Side-chain changes in a nanobody designed against a tail assembly chaperone

The target is a tail assembly chaperone, or possibly one domain of it: MSKIVNITDKLNFEENPALQIGEMQVEVHADAETVLRLMGTFKDKDEADINTVTEMMGLLFDPEAVEQLCAMKKDGKKLSAKSLMVIVQEAMNLVMGEDSPGEQ

The starting nanobody, numbered sequentially along its chain, is: QVQLVESGGGLVQAGGSLRLSCAASGFTPSTKLAAWFRRAPGKEREFVAAIKLKSGSTFYTDSVKGRFTISRDHAKNTVSLQMNSLRPEDTAVYYCATIDLGILRMYWGQGTRVTVSA

Backbone model:
């Protein structure tokens, strides 16, 4: 006799968070697999270098979003490298930082 | 200044258990995540497990799921890694770590050696 147990109601399915950047909402991948891969970018490094930050962008955002961020302009000016770093830092905080109230 | 000190390493037989501890005198209320990494001989450090210090949410690499448990003790300001059903491939130096998300910087302990004999 085969027993089938439905555990769907016991599972927690969360939507990804998003960053608001100007008029654009950019989805941030916050699932467990993404957390694992982000932790893996540090390996033997103490601090993220440019290659690590680039790898993090590819993990945190869809390829289309990365293209949009790189092409983004305000008042005819592109985002600076410093601003791209800020975007990565804010996305990392959404993924690895303090949990929302529902995670307790 | 964040300071991390690991203990509890040693020699253990395959199938056995060890409990690693990380004394977190450097953990502050702003420290949000603690982790364990490991380095096998001749390899780069790899992620093992992490815990969010406020919520208690945990994350594990696939090879240790179901065998290792990361936990915290608020009163003692420590983070532990309970390692069960140990295998020879778990042999490594284990490092306690935390991350400052504001500058994307990891802080590492000195490591504690775990050797799992066949």
């Amino acid at each position: 006799m085969s027993k089938i147990v439905n555990i769907t109601d016991k599972l927690n399915f969360e939507e990804n968070p998003a960053l608001q950047i100007g008029e654009m909402q950019v989805e941030v991948h916050a699932d467990a697999e993404t957390v694992l891969r982000l932790m893996g970018t540090f390996k033997d490094k103490d601090e993220a270098d440019i290659n690590t930050v680039t790898e993090m962008m590819g993990l945190l955002f869809d390829p289309e979003a990365v293209e949009q961020l790189c092409a983004m302009k305000k008042d005819g000016k592109k985002l600076s490298a410093k601003s791209l770093m800020v975007i990565v830092q804010e996305a990392m905080n959404l993924v690895m930082g303090e949990d929302s109230p529902g995670e307790q | 200044q964040v300071q991390l000190v690991e203990s509890g390493g040693g020699l253990v037989q395959a199938g056995g258990s060890l409990r690693l501890s990380c004394a977190a005198s450097g953990f502050t209320p702003s420290t949000k995540l603690a982790a364990w990494f490991r380095r096998a001989p001749g390899k780069e450090r790899e992620f093992v497990a992490a815990i969010k210090l406020k919520s208690g949410s945990t994350f594990y690499t696939d090879s240790v799921k179901g065998r290792f448990t990361i936990s915290r003790d608020h009163a003692k300001n420590t983070v532990s890694l309970q390692m069960n059903s140990l295998r020879p491939e778990d042999t490594a130096v284990y490092y306690c770590a935390t991350i400052d998300l504001g500058i994307l910087r990891m802080y590492w302990g000195q490591g504690t050696r775990v050797t799992v004999s066949a």

Every structure here is a prediction, and every effect on binding is computed from the modelled interface rather than measured.

The first design changes A to L at position 35, in the nanobody's CDR1, where the alanine only grazes the target's M39. Its rank is essentially unchanged, so the starting sequence remains the working design. The leucine does rest against M39, but the binder's L33 loses its own contact with that methionine, suggesting that one contact simply replaces another.

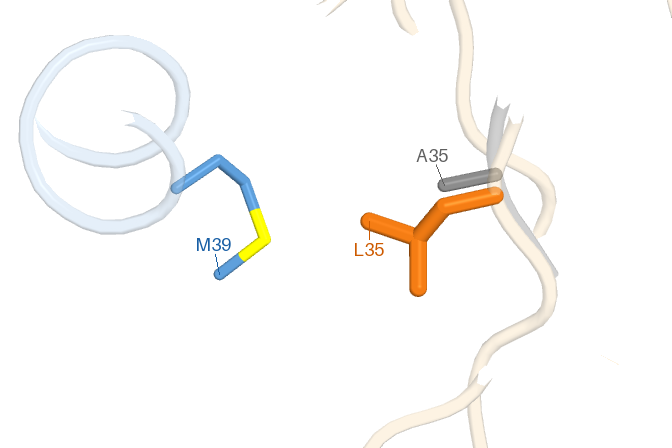
A to L at position 35 beside target M39, with the old side chain gray, the new one orange and the target's residue blue. In every panel, a dashed line is a polar contact in that particular model; the discussion ignores those that don't recur across predictions.

In CDR3, the next change is L to V at position 101, where the leucine lies against the target's M92 and M96. This design ranks higher and becomes the working design. The valine keeps both methionines and adds N93 on the same helix, while binder K32 gains contact with target M96 and binder M106 with target M39. A shorter hydrophobic side chain probably lets the surrounding loops settle closer to the target.

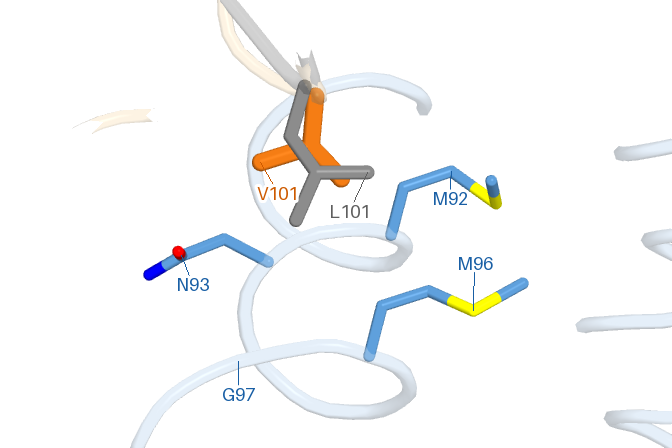
L to V at position 101, with target M92, N93, M96 and G97.

K to F at position 54 replaces a CDR2 lysine that touches the target's E98 and E103 and forms a salt bridge with E98. The predicted effect is neutral, and the lysine stays. The phenylalanine still leans on E98 but cannot pair with its charge, so this salt bridge appears to contribute little.

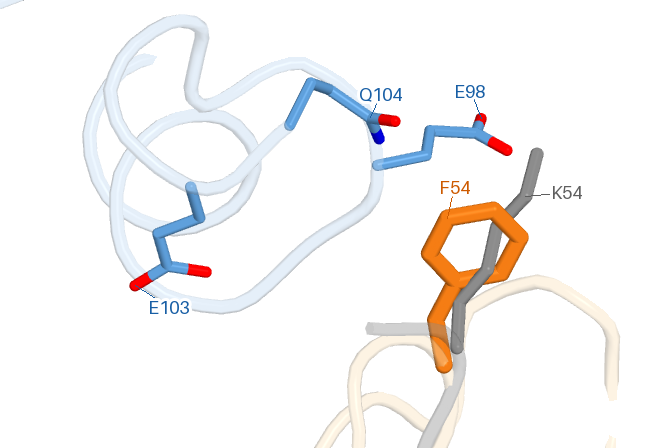
K to F at position 54, with target E98, E103 and Q104.

Four changes then come together: L to V at position 33, K to I at 54, G to A at 102 and M to F at 106. On the target, the old leucine touches M39 and M96, the lysine meets E98 and E103, the glycine backbone hydrogen-bonds to Q89, and the methionine contacts M39, F42 and D46. The combination ranks about level with the working design and is set aside. The new F106 spreads over target F42 and the loop from K45 to A48. However, positions 33 and 106 both lose target M39, the salt bridge to E98 and the bond to Q89 disappear, and binder W108 loses its hydrogen bond to target D46. Gains and losses may cancel.

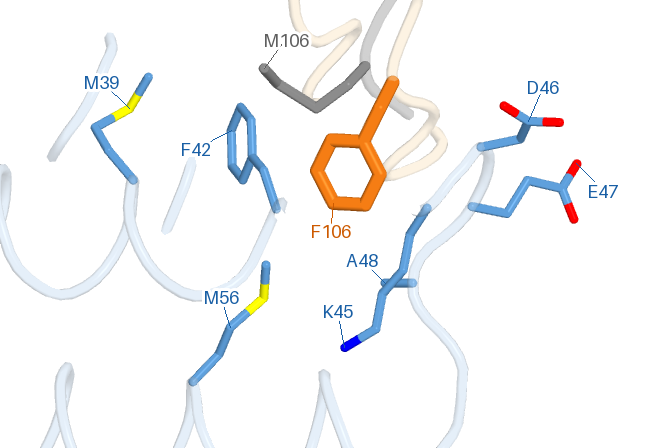
M to F at position 106, with target M39, F42, K45 through A48, and M56.

Back in CDR1, K to L at position 32 replaces a lysine lying against the target's M96 and G97. The ranking hardly moves, and the change is not kept. The leucine touches target N93 and M96, which suggests that a nonpolar side chain can stand in for the lysine's hydrocarbon stem and that the charge matters little.

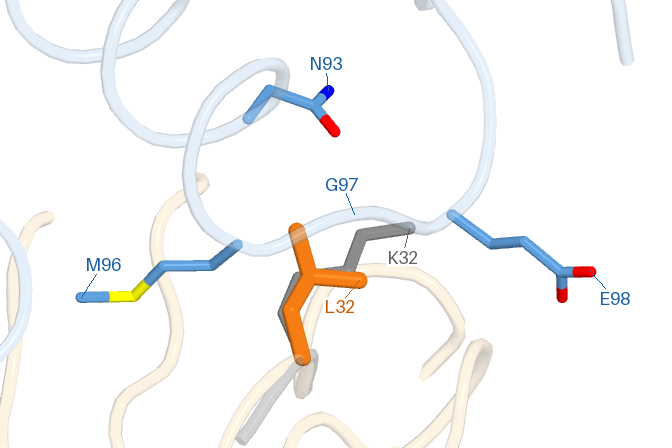
K to L at position 32, with target N93, M96, G97 and E98.

G to A at position 102 is now made alone, at the glycine whose backbone hydrogen-bonds to the target's Q89. There is no appreciable predicted effect, so glycine remains. The alanine preserves the bond, which needs no particular side chain, and its methyl group finds nothing new to touch.

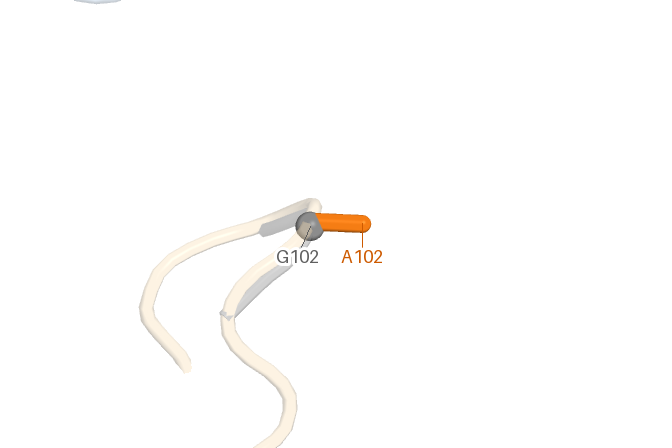
G to A at position 102, with no target residue near enough to be drawn.

Another design combines K to V at position 52, F to I at 59, V to I at 101 and G to F at 102. Beforehand, the lysine bonds to the backbone of target V95 and touches M96, and the phenylalanine covers target A32 and V35. The valine meets target M92, N93 and M96, and the glycine bonds to Q89. This design ranks far lower and is dropped. V52 has no lasting contact, F102 loses the bond to Q89, I59 shifts to target V35 and L36, and I101 keeps the valine's partners. The lost hydrogen bonds could contribute, but the cost cannot be assigned to any one change.

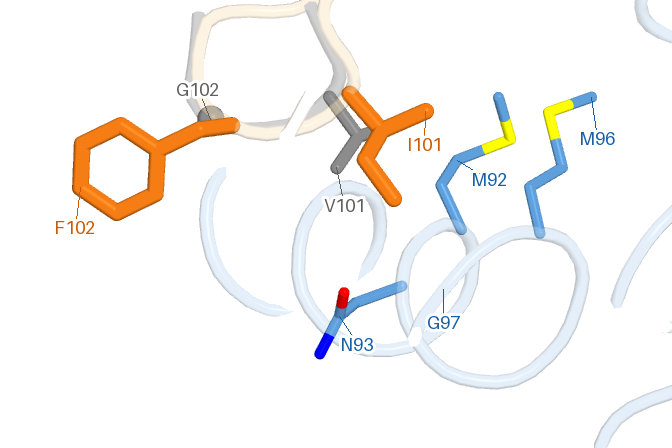
V to I at position 101 and G to F at position 102, with target M92, N93, M96 and G97.

The following set is L to V at position 33, I to L at 99, G to L at 102 and R to K at 105. On the target, the old leucine contacts M39 and M96, the isoleucine contacts F42, and the glycine bonds to Q89. The arginine lies along target D46 and E47, forming a salt bridge with the latter. The predicted effect is positive, and all four changes enter the working design. The first three positions keep their partners, while K105 touches E47 without the salt bridge. Elsewhere, binder F37 reaches target K43 and binder L104 reaches target M56. Reshaping the hydrophobic side chains may seat the nanobody better, although no single change can take the credit.

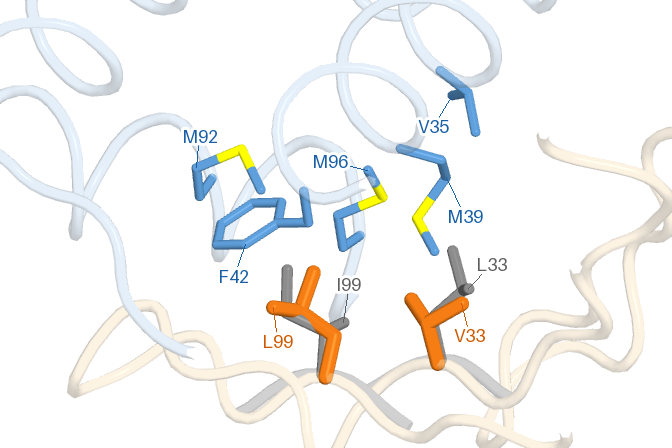
L to V at position 33 and I to L at position 99, with target V35, M39, F42, M92 and M96.

In CDR2, F to R at position 59 replaces the ring that covers the target's A32 and V35. The predicted effect is strongly negative, and the phenylalanine is retained. The arginine reaches the same residues, though binder F37 loses target K43. A flexible, charged side chain is probably a poor substitute for a flat ring on this nonpolar stretch of helix.

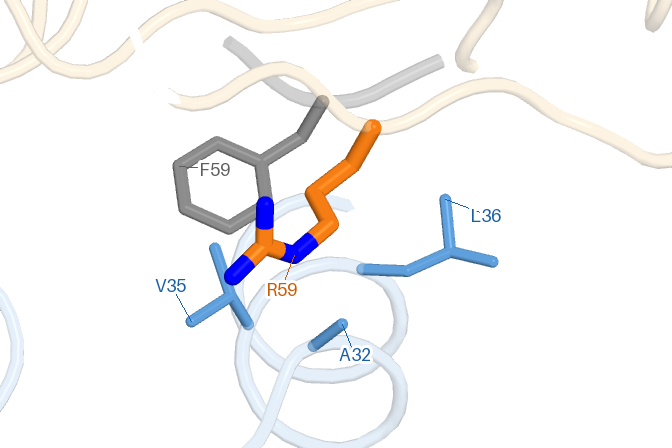
F to R at position 59, with target A32, V35 and L36.

Nearby, S to T at position 57 alters a serine that only brushes the target's E103. The two designs rank about equally, so the serine stays. The threonine makes no persistent contact, although binder K54 now rests on target E98. Position 57 seems too peripheral for an extra methyl group to matter.

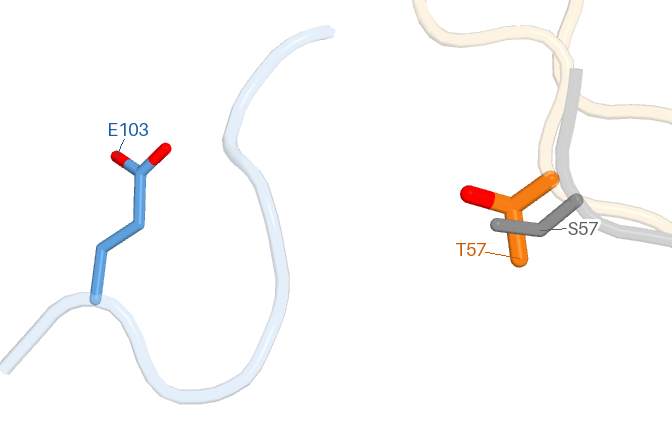
S to T at position 57, with target E103.

V to L at position 101 restores the starting residue where valine sits against the target's M92, N93 and M96. The result ranks much lower, and the working design keeps valine. The leucine touches the same residues, but binder K32 loses target M96 and binder M106 loses target M39. These are the contacts that appeared when valine came in, supporting the idea that a larger residue here holds its neighbours away from the target.

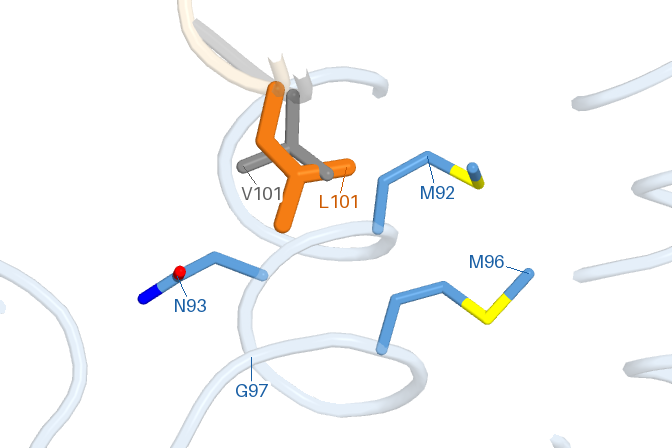
V to L at position 101, with target M92, N93, M96 and G97.

Also in CDR3, L to W at position 99 replaces a leucine whose partner is the target's F42. The change has a large negative predicted effect and is discarded. The tryptophan contacts target L38, M39, F42, M56, M92 and M96, while binder K32 loses target G97 and binder V101 loses target N93. The bulky ring probably crowds the space between the target's helices, so touching more residues need not mean fitting better.

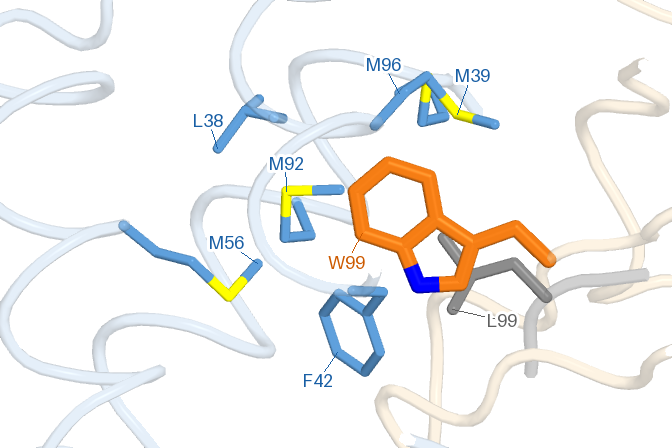
L to W at position 99, with target L38, M39, F42, M56, M92 and M96.

The next design joins A to F at position 35, K to A at 54, S to E at 57 and L to I at 102. The first three old residues only skim target M39, G97 and E103, respectively, and the leucine backbone bonds to Q89. It ranks far below the working design, and none of it carries forward. F35 now presses on target M39, and I102 keeps its bond and adds target N93, but A54 has no stable partner and E57 lies near the target's likewise negative D99. Binder K32, V33 and V101 lose target M96, M39 and M92, respectively. Charge repulsion and crowding around M39 are both plausible causes, and this design cannot separate them.

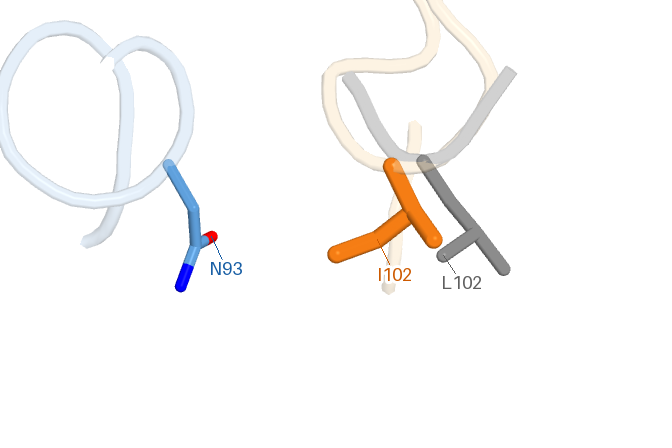
L to I at position 102, with target N93.

K to R at position 54, S to D at 55, F to N at 59 and L to V at 102 are then made together. On the target, the lysine grazes G97, the serine hydrogen-bonds to D99, the phenylalanine covers A32 and V35, and the leucine backbone bonds to Q89. Their joint predicted effect is sharply negative, leaving the working design as it is. V102 keeps the bond, but R54 only skirts target G97 through D99, D55 loses its hold on the target, and N59 trades A32 and V35 for L36. Putting an acid where serine met an acid, and a polar amide on a nonpolar patch, may both be costly.

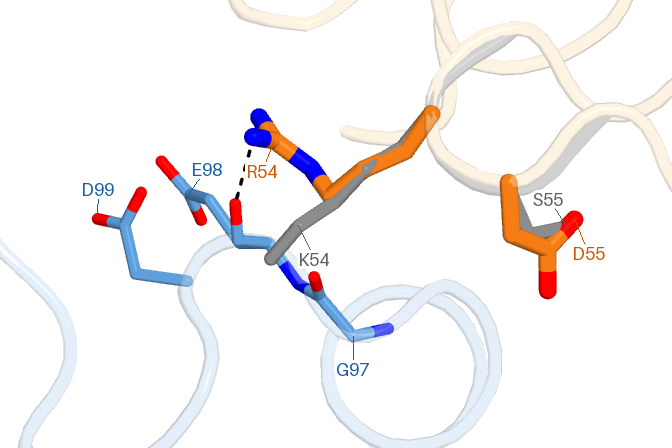
K to R at position 54 and S to D at position 55, with target G97, E98 and D99 and the old binder laid onto the new pose.

F to L at position 59 puts an aliphatic side chain in place of the ring on the target's A32 and V35. This design ranks far lower and is not adopted. The leucine touches both and adds target L36, yet binder V101, L104 and M106 lose target M92, M56 and M39, respectively. Being hydrophobic is apparently not enough here, and the ring's size and shape may help set the position of the whole nanobody.

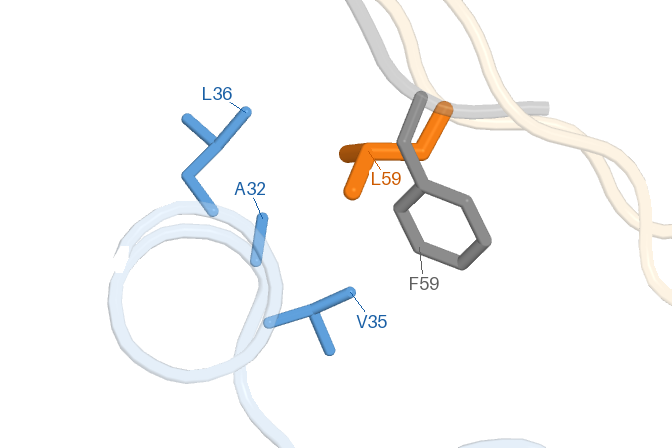
F to L at position 59, with target A32, V35 and L36.

V to I at position 101 adds one carbon to the side chain that meets the target's M92, N93 and M96. The predicted effect is negative, so valine stays. The isoleucine retains N93 but loses both methionines. Since it branches at the same point as valine, and leucine also ranks lower, size is the likelier explanation for the preference.

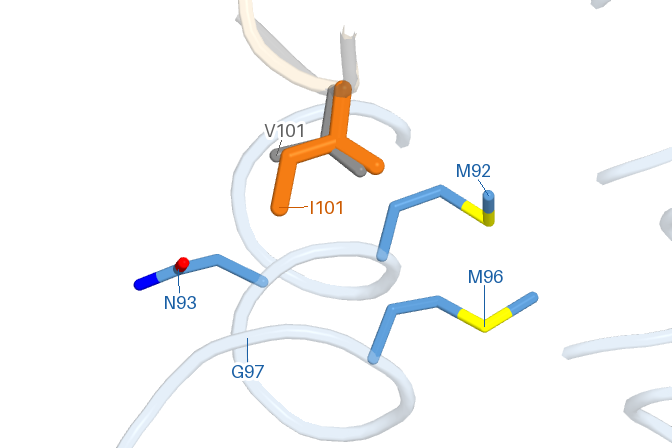
V to I at position 101, with target M92, N93, M96 and G97.

L to G at position 102 removes the side chain from a residue whose backbone bonds to the target's Q89. The design ranks higher and takes over as the working design. Glycine makes the same bond, so the contacts do not explain the gain, though its backbone freedom may suit the loop. The result also suggests that the combination that introduced L102 owed its gain to its other changes.

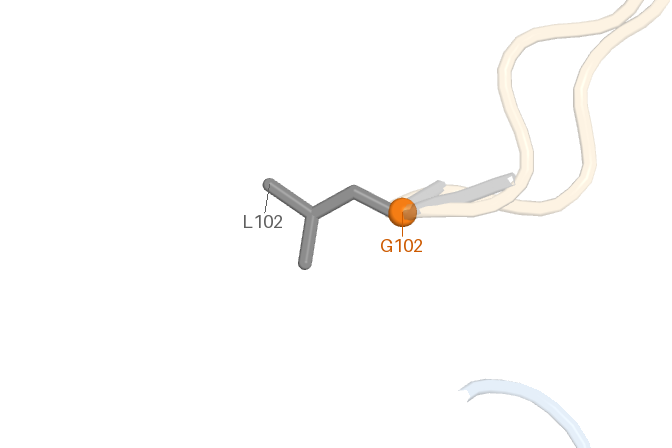
L to G at position 102, with no target residue near enough to be drawn.

This is the best design overall. It ranks far higher than the start, has a confidently predicted interface, and carries L to V at position 33, I to L at 99, L to V at 101 and R to K at 105. Its sequence is: QVQLVESGGGLVQAGGSLRLSCAASGFTPSTKVAAWFRRAPGKEREFVAAIKLKSGSTFYTDSVKGRFTISRDHAKNTVSLQMNSLRPEDTAVYYCATLDVGILKMYWGQGTRVTVSA

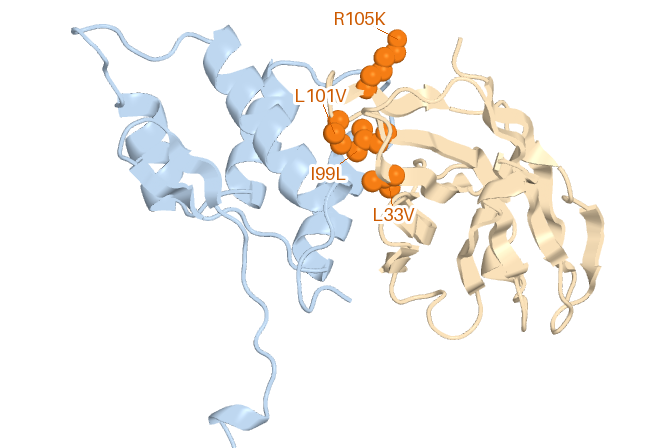
The whole final complex, with the target pale blue, the binder pale orange and the side chains that differ from the start as orange spheres.

Against this target, the predictions favor closely sized hydrophobic side chains on its methionine-rich helices. They prefer valine to leucine or isoleucine at binder position 101, against target M92, N93 and M96, and phenylalanine to leucine or arginine at 59, against target A32 and V35. Position 99 suits a medium aliphatic residue on target F42, and 33 accommodates valine on target M39 and M96. Position 102 reaches target Q89 through its backbone, so glycine suffices and alanine is tolerated.

The rest of the modelled interface is less tested. Binder F37 and F47 cover target M39, binder L104 lies among target A48, M56, Q89 and M92, and binder K52, L104, M106 and W108 hydrogen-bond to the target's backbone. The framework's R39 and E44 form salt bridges with target D44 and K43, whereas the charges at binder positions 32, 54 and 105 appear dispensable. The predictions argue against extra bulk at 99, 101 and 102, against losing the ring at 59 and, more tentatively because the evidence comes from combined changes, against removing K52 or placing acids near the target's D99.